Researcher: This site on the RimJ/RimL family N-acetyltransferase from Parvibacter caecicola mixes greasy side chains, charges of both signs and exposed backbone. How can a nanobody cover the greasy parts without leaving buried polar groups unpaired?

The target sequence is: MSSVDERAVALVPCTAEDFEAYYAIRCGKPDIYWMGYTSAPDKDAIRGIFMERLGTVDLAQEGSRKIYMLKAGESTAGWLMLSNLSDGVEVGISLAEDWLGRGLGTEAIRLIKPHAVELGKVVYAQIRDDNVASQRIFLKNGFERTDSYVVKDYPVAGEVKFRRYEYR

The starting nanobody is: EVQLVESGGGLVQPGGSLRLSCAASGFTFNEYAMSWVRQAPGKGLEWVSYILNRIGFTNYADSVKGRFTISRDNSKNTLYLQMNSLRAEDTASYYCARLDNFPFQFDVWGQGTLVTVSS

Predicted complex (target, then binder):
């Protein structure tokens, strides 16, 4: 039975019990680097945000957000988020460091895409120009690079350019 | 263009009060959580408070709980910070900041407003 768990990857709307696993990923080097921190984020601040975005959220309302956990058997391999905004549905993904480089990102985006598409808006991601791995994950899932970008001004990293990728 | 413009800073005596405002433009304000962050002279950034966009849930750093109140008026695209019982250690530049949806991070900043608590 263990071999089935090793091949099974599931996308599960989060519950309050997922917070510690979620926060552990937020403290990992990939999250800290790509999110523009230099150290682990404040746990109590992150808890408040996480608790607003549980799997019970009605994502059909504009301005709402929902976190999904990516499960590989008993392990938490990552988390994803959908944000229902006036300009579309934004998709984000973060994998735990130990789960990088195994094709799970591509599969995770494949799994969440129907949930995003059913909201009836353009689906998009904003990806740093230097995050080639993330770009590949979205391109493999049929997202297309656009000419649009935003510049975000992170506290330590400074100005960081994010390219918009869209799914038709 | 996305902009945040703070106002309301100034010189105040210990025990006094100030109300900060932050005018937002260029984005759909009610879709974003908003925050106040401060920087004392010669120190790093310190998160002060945030307010979430849907139900107005608020959270505060321990250093300001019970003294500061964050609020927002989505019809006016404005964020507020009511600061009471001010102390010398509250002296800082106060920045209005937008919280990115993904990742959770401050991605748009105002230019700041200086609060000086001094007798």
């Amino acid at each position: 039975m263990s071999s089935v768990d090793e091949r099974a990857v599931a996308l599960v709307p989060c519950t309050a019990e997922d917070f510690e696993a979620y926060y552990a990923i937020r403290c990992g080097k990939p999250d800290i680097y790509w999110m523009g921190y230099t150290s682990a984020p404040d746990k109590d601040a992150i808890r408040g945000i996480f608790m607003e975005r549980l799997g019970t959220v009605d994502l059909a309302q504009e301005g709402s957000r929902k976190i999904y956990m990516l499960k590989a058997g008993e392990s938490t391999a990552g988390w994803l988020m959908l944000s229902n905004l006036s300009d579309g549905v934004e998709v984000g993904i973060s994998l735990a460091e130990d789960w990088l480089g195994r094709g799970l990102g591509t599969e995770a985006i494949r799994l969440i895409k129907p949930h995003a598409v059913e909201l009836g808006k353009v689906v998009y991601a904003q990806i740093r120009d230097d995050n080639v791995a993330s770009q590949r994950i979205f391109l493999k899932n049929g997202f297309e690079r656009t000419d649009s970008y935003v510049v975000k001004d992170y506290p330590v990293a400074g100005e960081v350019k994010f390219r918009r990728y869209e799914y038709r | 263009e996305v902009q945040l413009v703070e106002s309301g800073g100034g010189l105040v005596q210990p025990g006094g009060s100030l109300r900060l405002s932050c005018a937002a433009s260029g984005f759909t304000f009610n879709e974003y959580a908003m925050s106040w962050v401060r920087q004392a002279p010669g120190k790093g950034l310190e998160w002060v408070s945030y307010i979430l966009n849907r139900i107005g849930f608020t959270n505060y750093a321990d250093s300001v709980k019970g003294r500061f109140t964050i609020s927002r008026d989505n019809s006016k695209n404005t964020l507020y910070l009511q600061m009471n019982s001010l102390r010398a250690e509250d002296t800082a530049s106060y920045y209005c900041a937008r919280l990115d949806n993904f990742p959770f991070q401050f991605d748009v900043w105002g230019q700041g407003t200086l609060v000086t608590v001094s007798s």

Modeller: Every structure and binding outcome here comes from a computer model, and none is measured. Residues are numbered sequentially along each chain, without an antibody scheme. Each candidate is built on the running best and compared with it, and replacements are always in the binder.

Researcher: The first candidate has R54W in CDR2, with L99Y and D107W in CDR3. How does it fare?

Modeller: It is predicted to bind far more weakly. W54 lies against target G63 and S64 as arginine does, and position 99 remains marginal. W107 still meets target K152 but loses the backbone hydrogen bond with target D153, which binder W109 also releases. Disturbing that strand edge may be the cost, though no replacement is isolated.

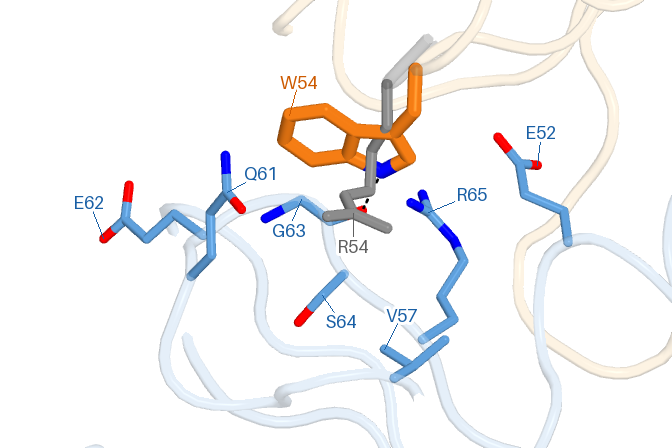
R54W near target G63 and S64, with the old side chain gray, the new one orange and target residues blue. Each close-up shows one of several predicted models, with close polar atoms joined by dashes; only those that persist from model to model count as bonds in the text.

Researcher: What about T28F in CDR1, F57E in CDR2 and F106V in CDR3?

Modeller: That candidate underperforms in silico. F28 rests on target S86 but has no hydroxyl to preserve threonine's hydrogen bond. E57 gives up a faint contact with target G48, while position 106 still only grazes target D153 to P155. The missing hydrogen bond is one plausible cause.

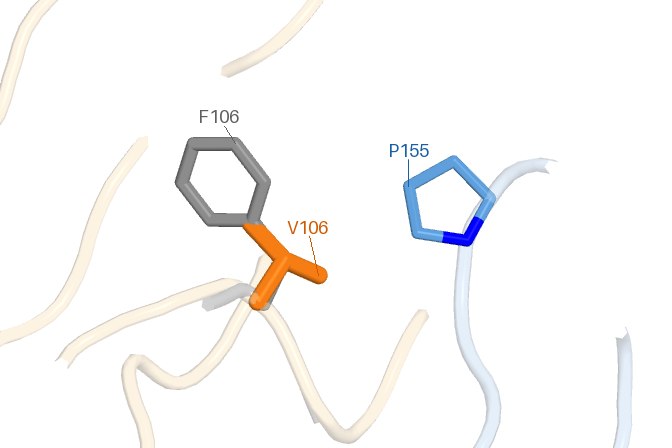
F106V beside target P155.

Researcher: And N53Y in CDR2, with P103I and D107N in CDR3?

Modeller: The result is inferior by the score. Y53 trades a hydrogen bond to the target G63 backbone for packing on target R65. I103 leaves target M35 and makes a backbone bond to target R26. N107 keeps the pairing with target D153, so preserving that bond is not sufficient here.

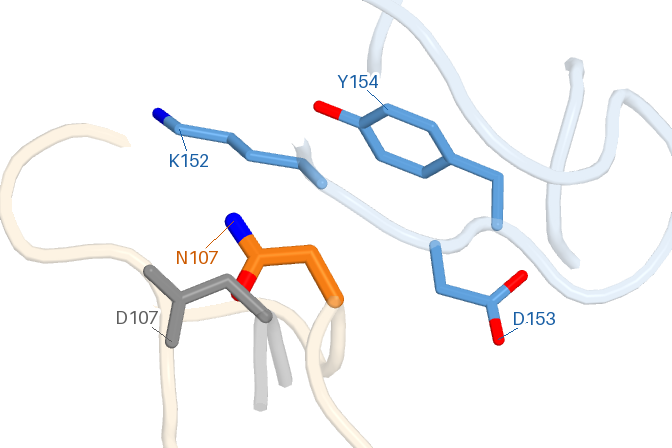
D107N with target K152, D153 and Y154.

Researcher: Suppose N53S is paired with D100H in CDR3.

Modeller: The pair is predicted to bind more weakly. The shorter S53 loses the bond to target G63. Without a carboxylate, H100 loses both the salt bridge to target K152 and the hydrogen bond to target Y154. Binder D107 picks up a bridge to that lysine, apparently without making up the difference.

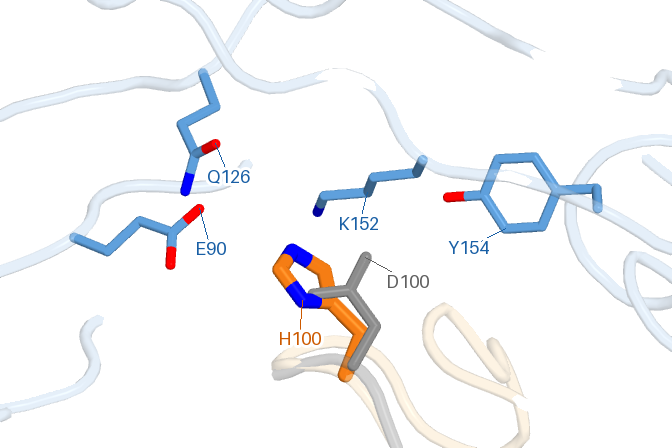
D100H among target E90, Q126, K152 and Y154.

Researcher: What does E31Q in CDR1 do alone?

Modeller: Predicted binding is essentially unchanged, so the starting design stays. Binder E31 sits near the like charge of target E62, and the neutral amide turns that encounter into a hydrogen bond. However, it loses the bond to the side chain of target S86, and the effects may cancel.

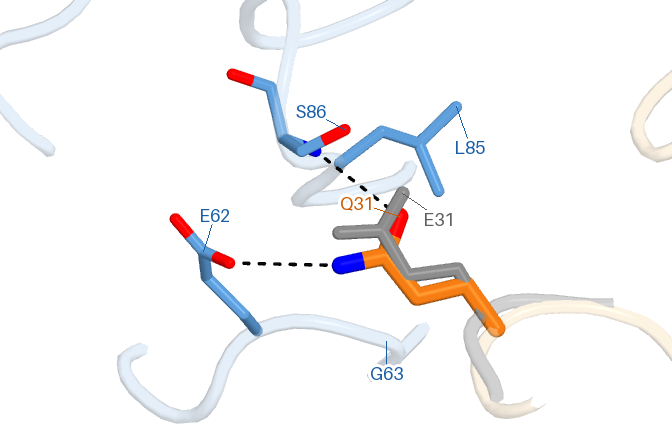
E31Q near target E62, G63, L85 and S86.

Researcher: How about L52A in CDR2, together with D100N and D107Y?

Modeller: This combination underperforms in silico. Alanine is too short to retain leucine's packing on target I49 and E52. N100 touches target K152 without a salt bridge, and Y107 loses the backbone pairing with target D153. Any of these could contribute.

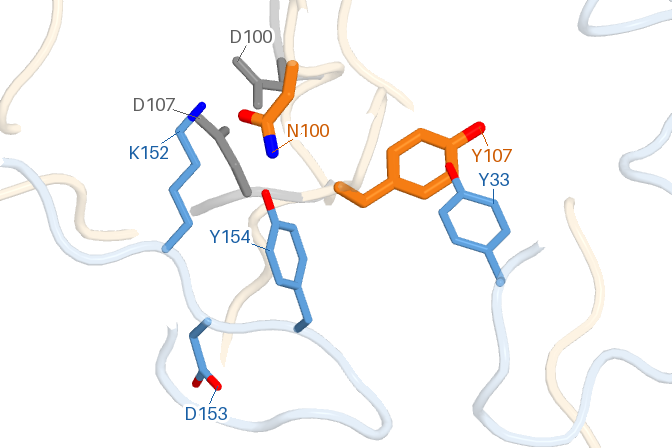
D107Y and D100N near target K152, D153 and Y154.

Researcher: Next is Y32N in CDR1, R54L in CDR2 and F104L in CDR3.

Modeller: This candidate is predicted to bind more tightly and becomes the running best. N32 gives up only faint contacts. L54 keeps target G63 and S64 and adds Q61. L104 retains target I49 and a backbone bond to Y37, while losing target I46 and R26. Leucine may fit these surfaces more comfortably, but the credit belongs to the set.

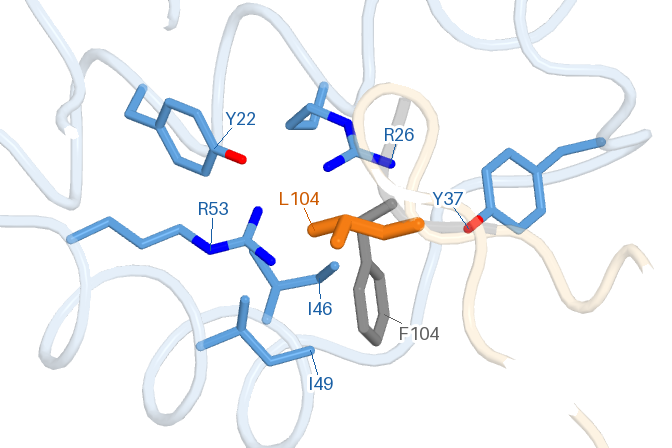
F104L among target R26, Y37, I46 and I49.

Researcher: On that background, what do Y50G in CDR2 and L104W do?

Modeller: They are far inferior by the score. Binder Y50 lies along the target helix at A45, G48 and I49 and hydrogen bonds to its backbone, and glycine keeps none of this. W104 reaches further, to target R53 and M81, but binder N101 loses its bonds to target S83 and E90. Both an emptied space and crowding are possible causes.

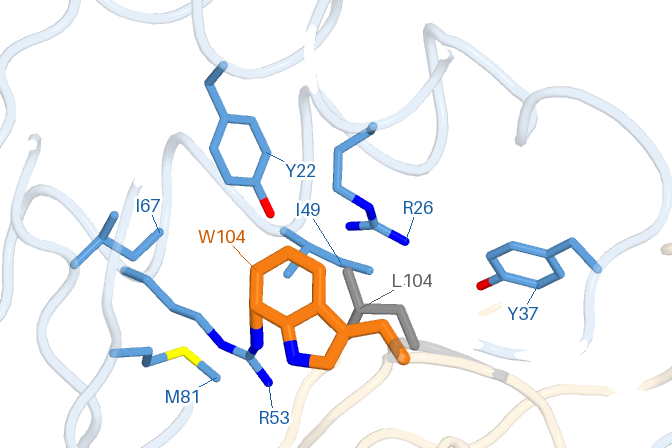
L104W among target Y37, I49, R53 and M81.

Researcher: And G56N in CDR2 with F102V in CDR3?

Modeller: The candidate is level with the running best in silico and is not kept. Position 56 has little contact to lose. V102 keeps target W79 and gains R26, but drops target M35, M81, G92 and I93. New packing by binder P103, L104 and Q105 may offset the loss of the ring.

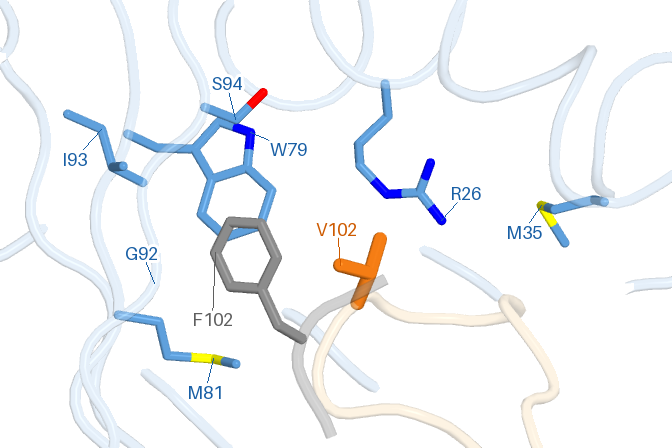
F102V near target R26, W79, M81, G92 and I93.

Researcher: What happens with I55N in CDR2?

Modeller: It outperforms in silico and is carried forward. Isoleucine only brushes target E52, whereas N55 packs against it and forms a hydrogen bond through its own backbone. A small polar residue probably lets the loop settle beside this acidic helix position. Here a single replacement earns the credit.

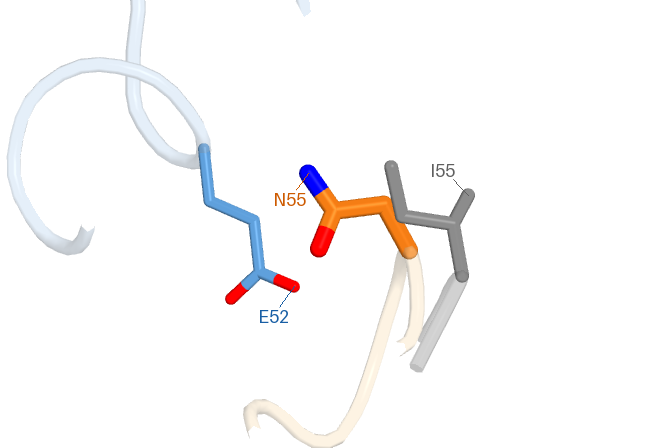
I55N beside target E52.

Researcher: What does E31Q do on this running best?

Modeller: Now it is predicted to bind more weakly. The local trade is the same, gaining a bond to target E62 and losing one to target S86. Elsewhere, binder N101 loses its bonds to target S83 and E90. The local contacts cannot explain the different outcome, so the surrounding design seems to matter.

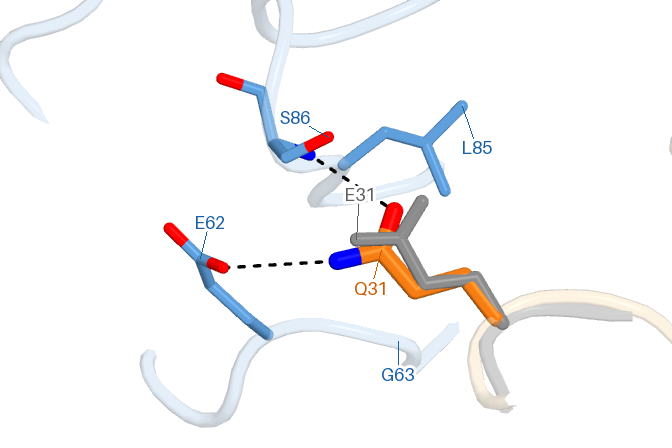
E31Q with target E62, L85 and S86.

Researcher: How does L52Y fare?

Modeller: It underperforms badly in silico. Tyrosine keeps target I49 and E52, and even adds hydrogen bonds to the backbone of target G48 and I49. Yet binder Y50 loses its bond to target I49, and binder N53 its bond to target R65. The larger ring may gain contacts by displacing its neighbours.

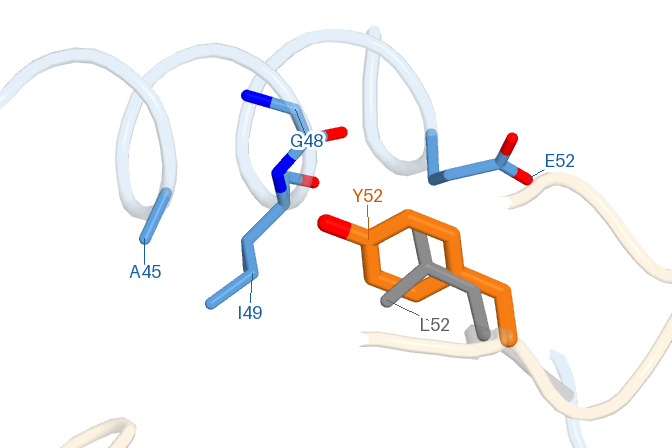
L52Y against target G48, I49 and E52.

Researcher: Consider P103S and F106I, both in CDR3.

Modeller: The score barely moves, and the running best stands. S103 exchanges packing on target I32 and Y154 for packing on M35 and backbone bonds to target R26 and Y37. Position 106 shifts from target W34 to P155. This part of the loop seems to allow comparable arrangements.

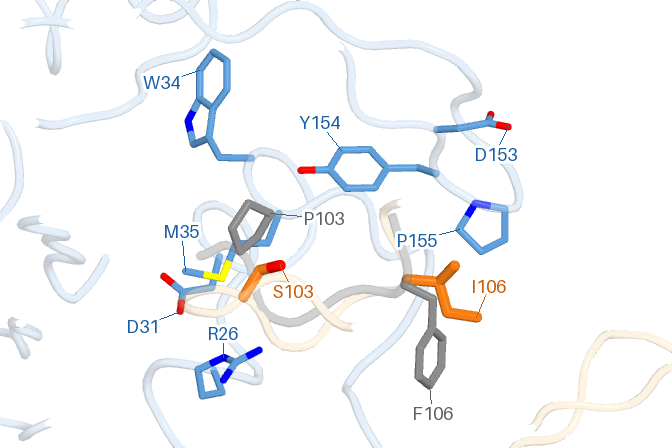
P103S and F106I near target R26, W34, M35, Y154 and P155.

Researcher: What about F57Q with Q105N in CDR3?

Modeller: This pair is superior by the score and becomes the running best. Q57 loosens its contact with target G48. The shorter amide at 105 swaps a bond to the target D31 backbone for bonds to target I32 and Y37, keeping Y154 and adding W34. Binder framework residues E46 and W47 also engage target S39. A closer fit to this target loop is plausible, though neither replacement is tested alone.

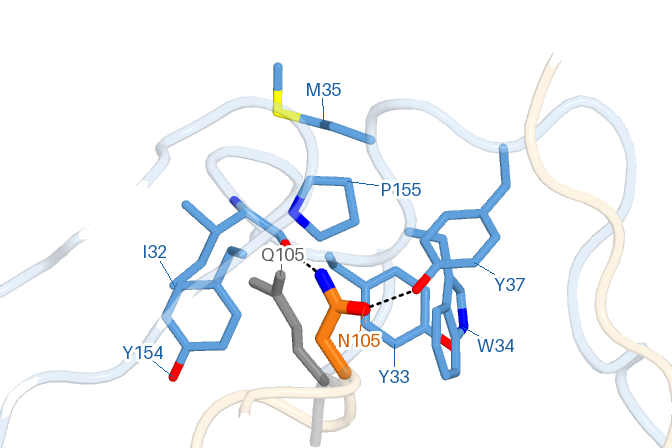
Q105N among target I32, W34, Y37 and Y154.

Researcher: Then L52Q, with N101D and N105H in CDR3?

Modeller: That candidate is predicted to bind much more weakly. Q52 loses target I49. D101 forms salt bridges with target R53 and R65 but gives up bonds to target S83 and E90, where a carboxylate cannot donate as an amide does. H105 loses target I32 and W34, and framework contacts weaken. The new charge pairs do not rescue the combination.

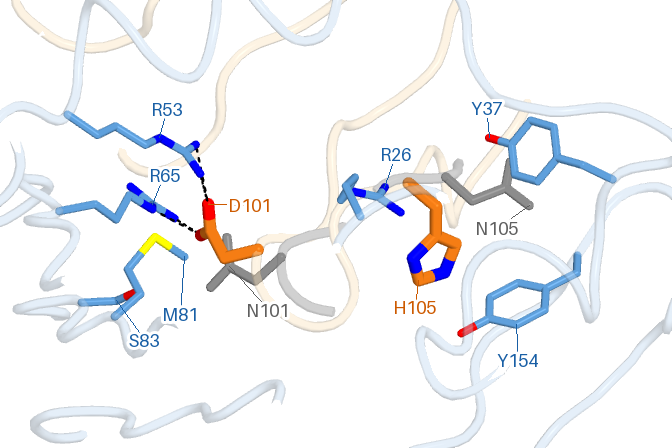
N101D and N105H with target Y37, R53, R65, S83 and Y154.

Researcher: And L52P alone?

Modeller: It is inferior by a wide margin in the score. Proline loses target I49 and hardly reaches target E52. It also restricts the backbone, which may reshape CDR2. Together with the tyrosine result, this suggests that the position needs something close to leucine's size and shape.

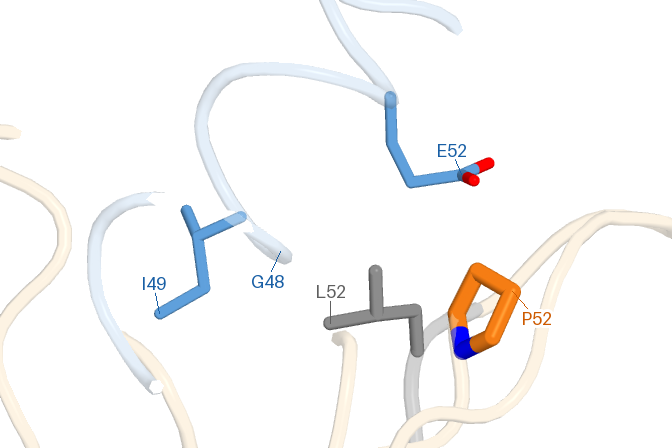
L52P near target G48, I49 and E52.

Researcher: What follows from E31D with N101S?

Modeller: Predicted binding is far weaker. D31 keeps its hydrogen bonds and its repulsion with target E62, but packs less widely. S101 retains target E90 and gains a backbone bond to target R53, yet loses target R65 and S83. Binder L45 also lets go of target Y37 and T38. The shorter side chains may be unable to span their partners.

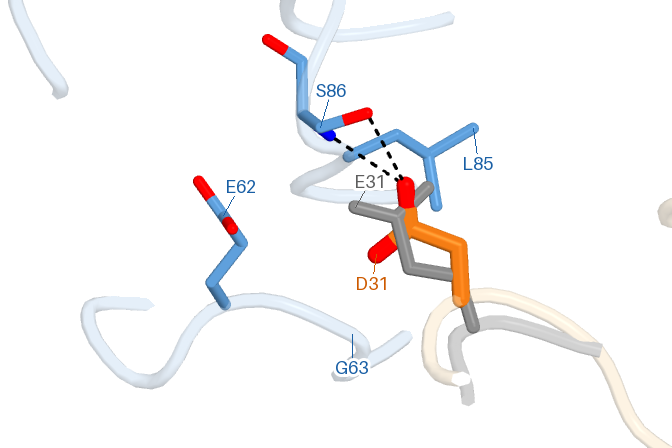
E31D near target E62, G63, L85 and S86.

Researcher: How does Y50T compare?

Modeller: It underperforms heavily in silico. Threonine keeps a hydroxyl but makes no lasting contact, losing the packing on target A45 and I49 and the bond to the A45 backbone. As with glycine, the likely problem is reach.

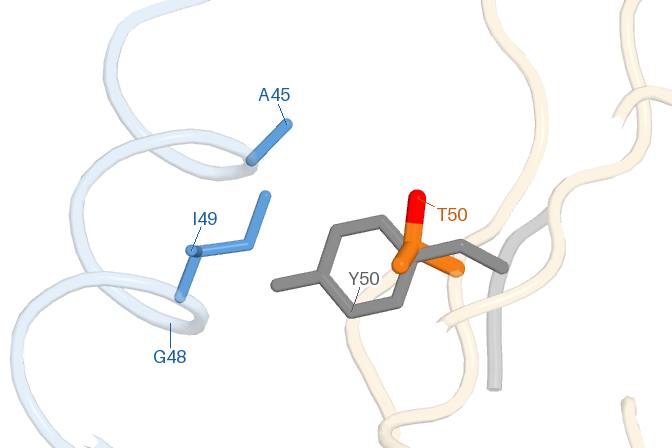
Y50T near target A45, G48 and I49.

Researcher: Which design is best overall?

Modeller: The one carrying Y32N, R54L, I55N, F57Q, F104L and Q105N. It is predicted to bind far more tightly than the start, and the model is confident in its interface.

Its sequence is: EVQLVESGGGLVQPGGSLRLSCAASGFTFNENAMSWVRQAPGKGLEWVSYILNLNGQTNYADSVKGRFTISRDNSKNTLYLQMNSLRAEDTASYYCARLDNFPLNFDVWGQGTLVTVSS

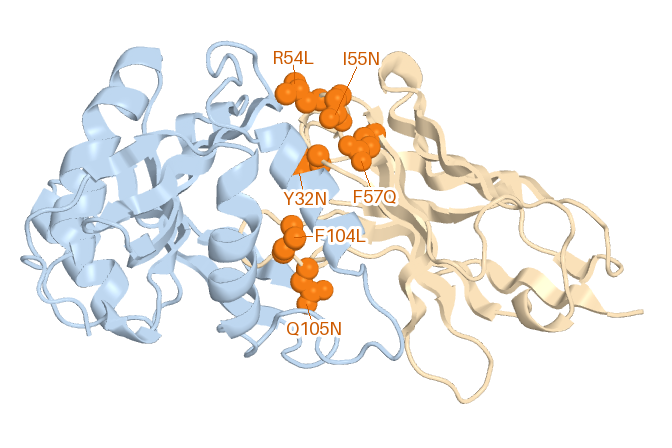
The final complex, with the target pale blue, the binder pale orange and side chains that differ from the start as orange spheres.

Researcher: What does this target want from a binder?

Modeller: Along the target helix from A45 to E52, the predictions favor tyrosine at binder position 50, leucine at 52 and asparagine at 55. These have the most direct support, from single replacements.

Combined replacements give more tentative support to leucines at binder 54 and 104, an acid at 100 facing target K152, and short neutral amides at 101 and 105, where several polar partners meet. Binder T28 and E31 hold target S86, while binder L45, W47, D107 and W109 bond to exposed target backbone. Binder positions 102, 103 and 106 appear more tolerant.

The predictions argue against shrinking binder Y50, putting tyrosine or proline at 52, or placing bulky aromatics at 107, although the last appear only in combinations. Extra hydrogen bonds or salt bridges are a poor bargain when they cost the neighbouring contacts.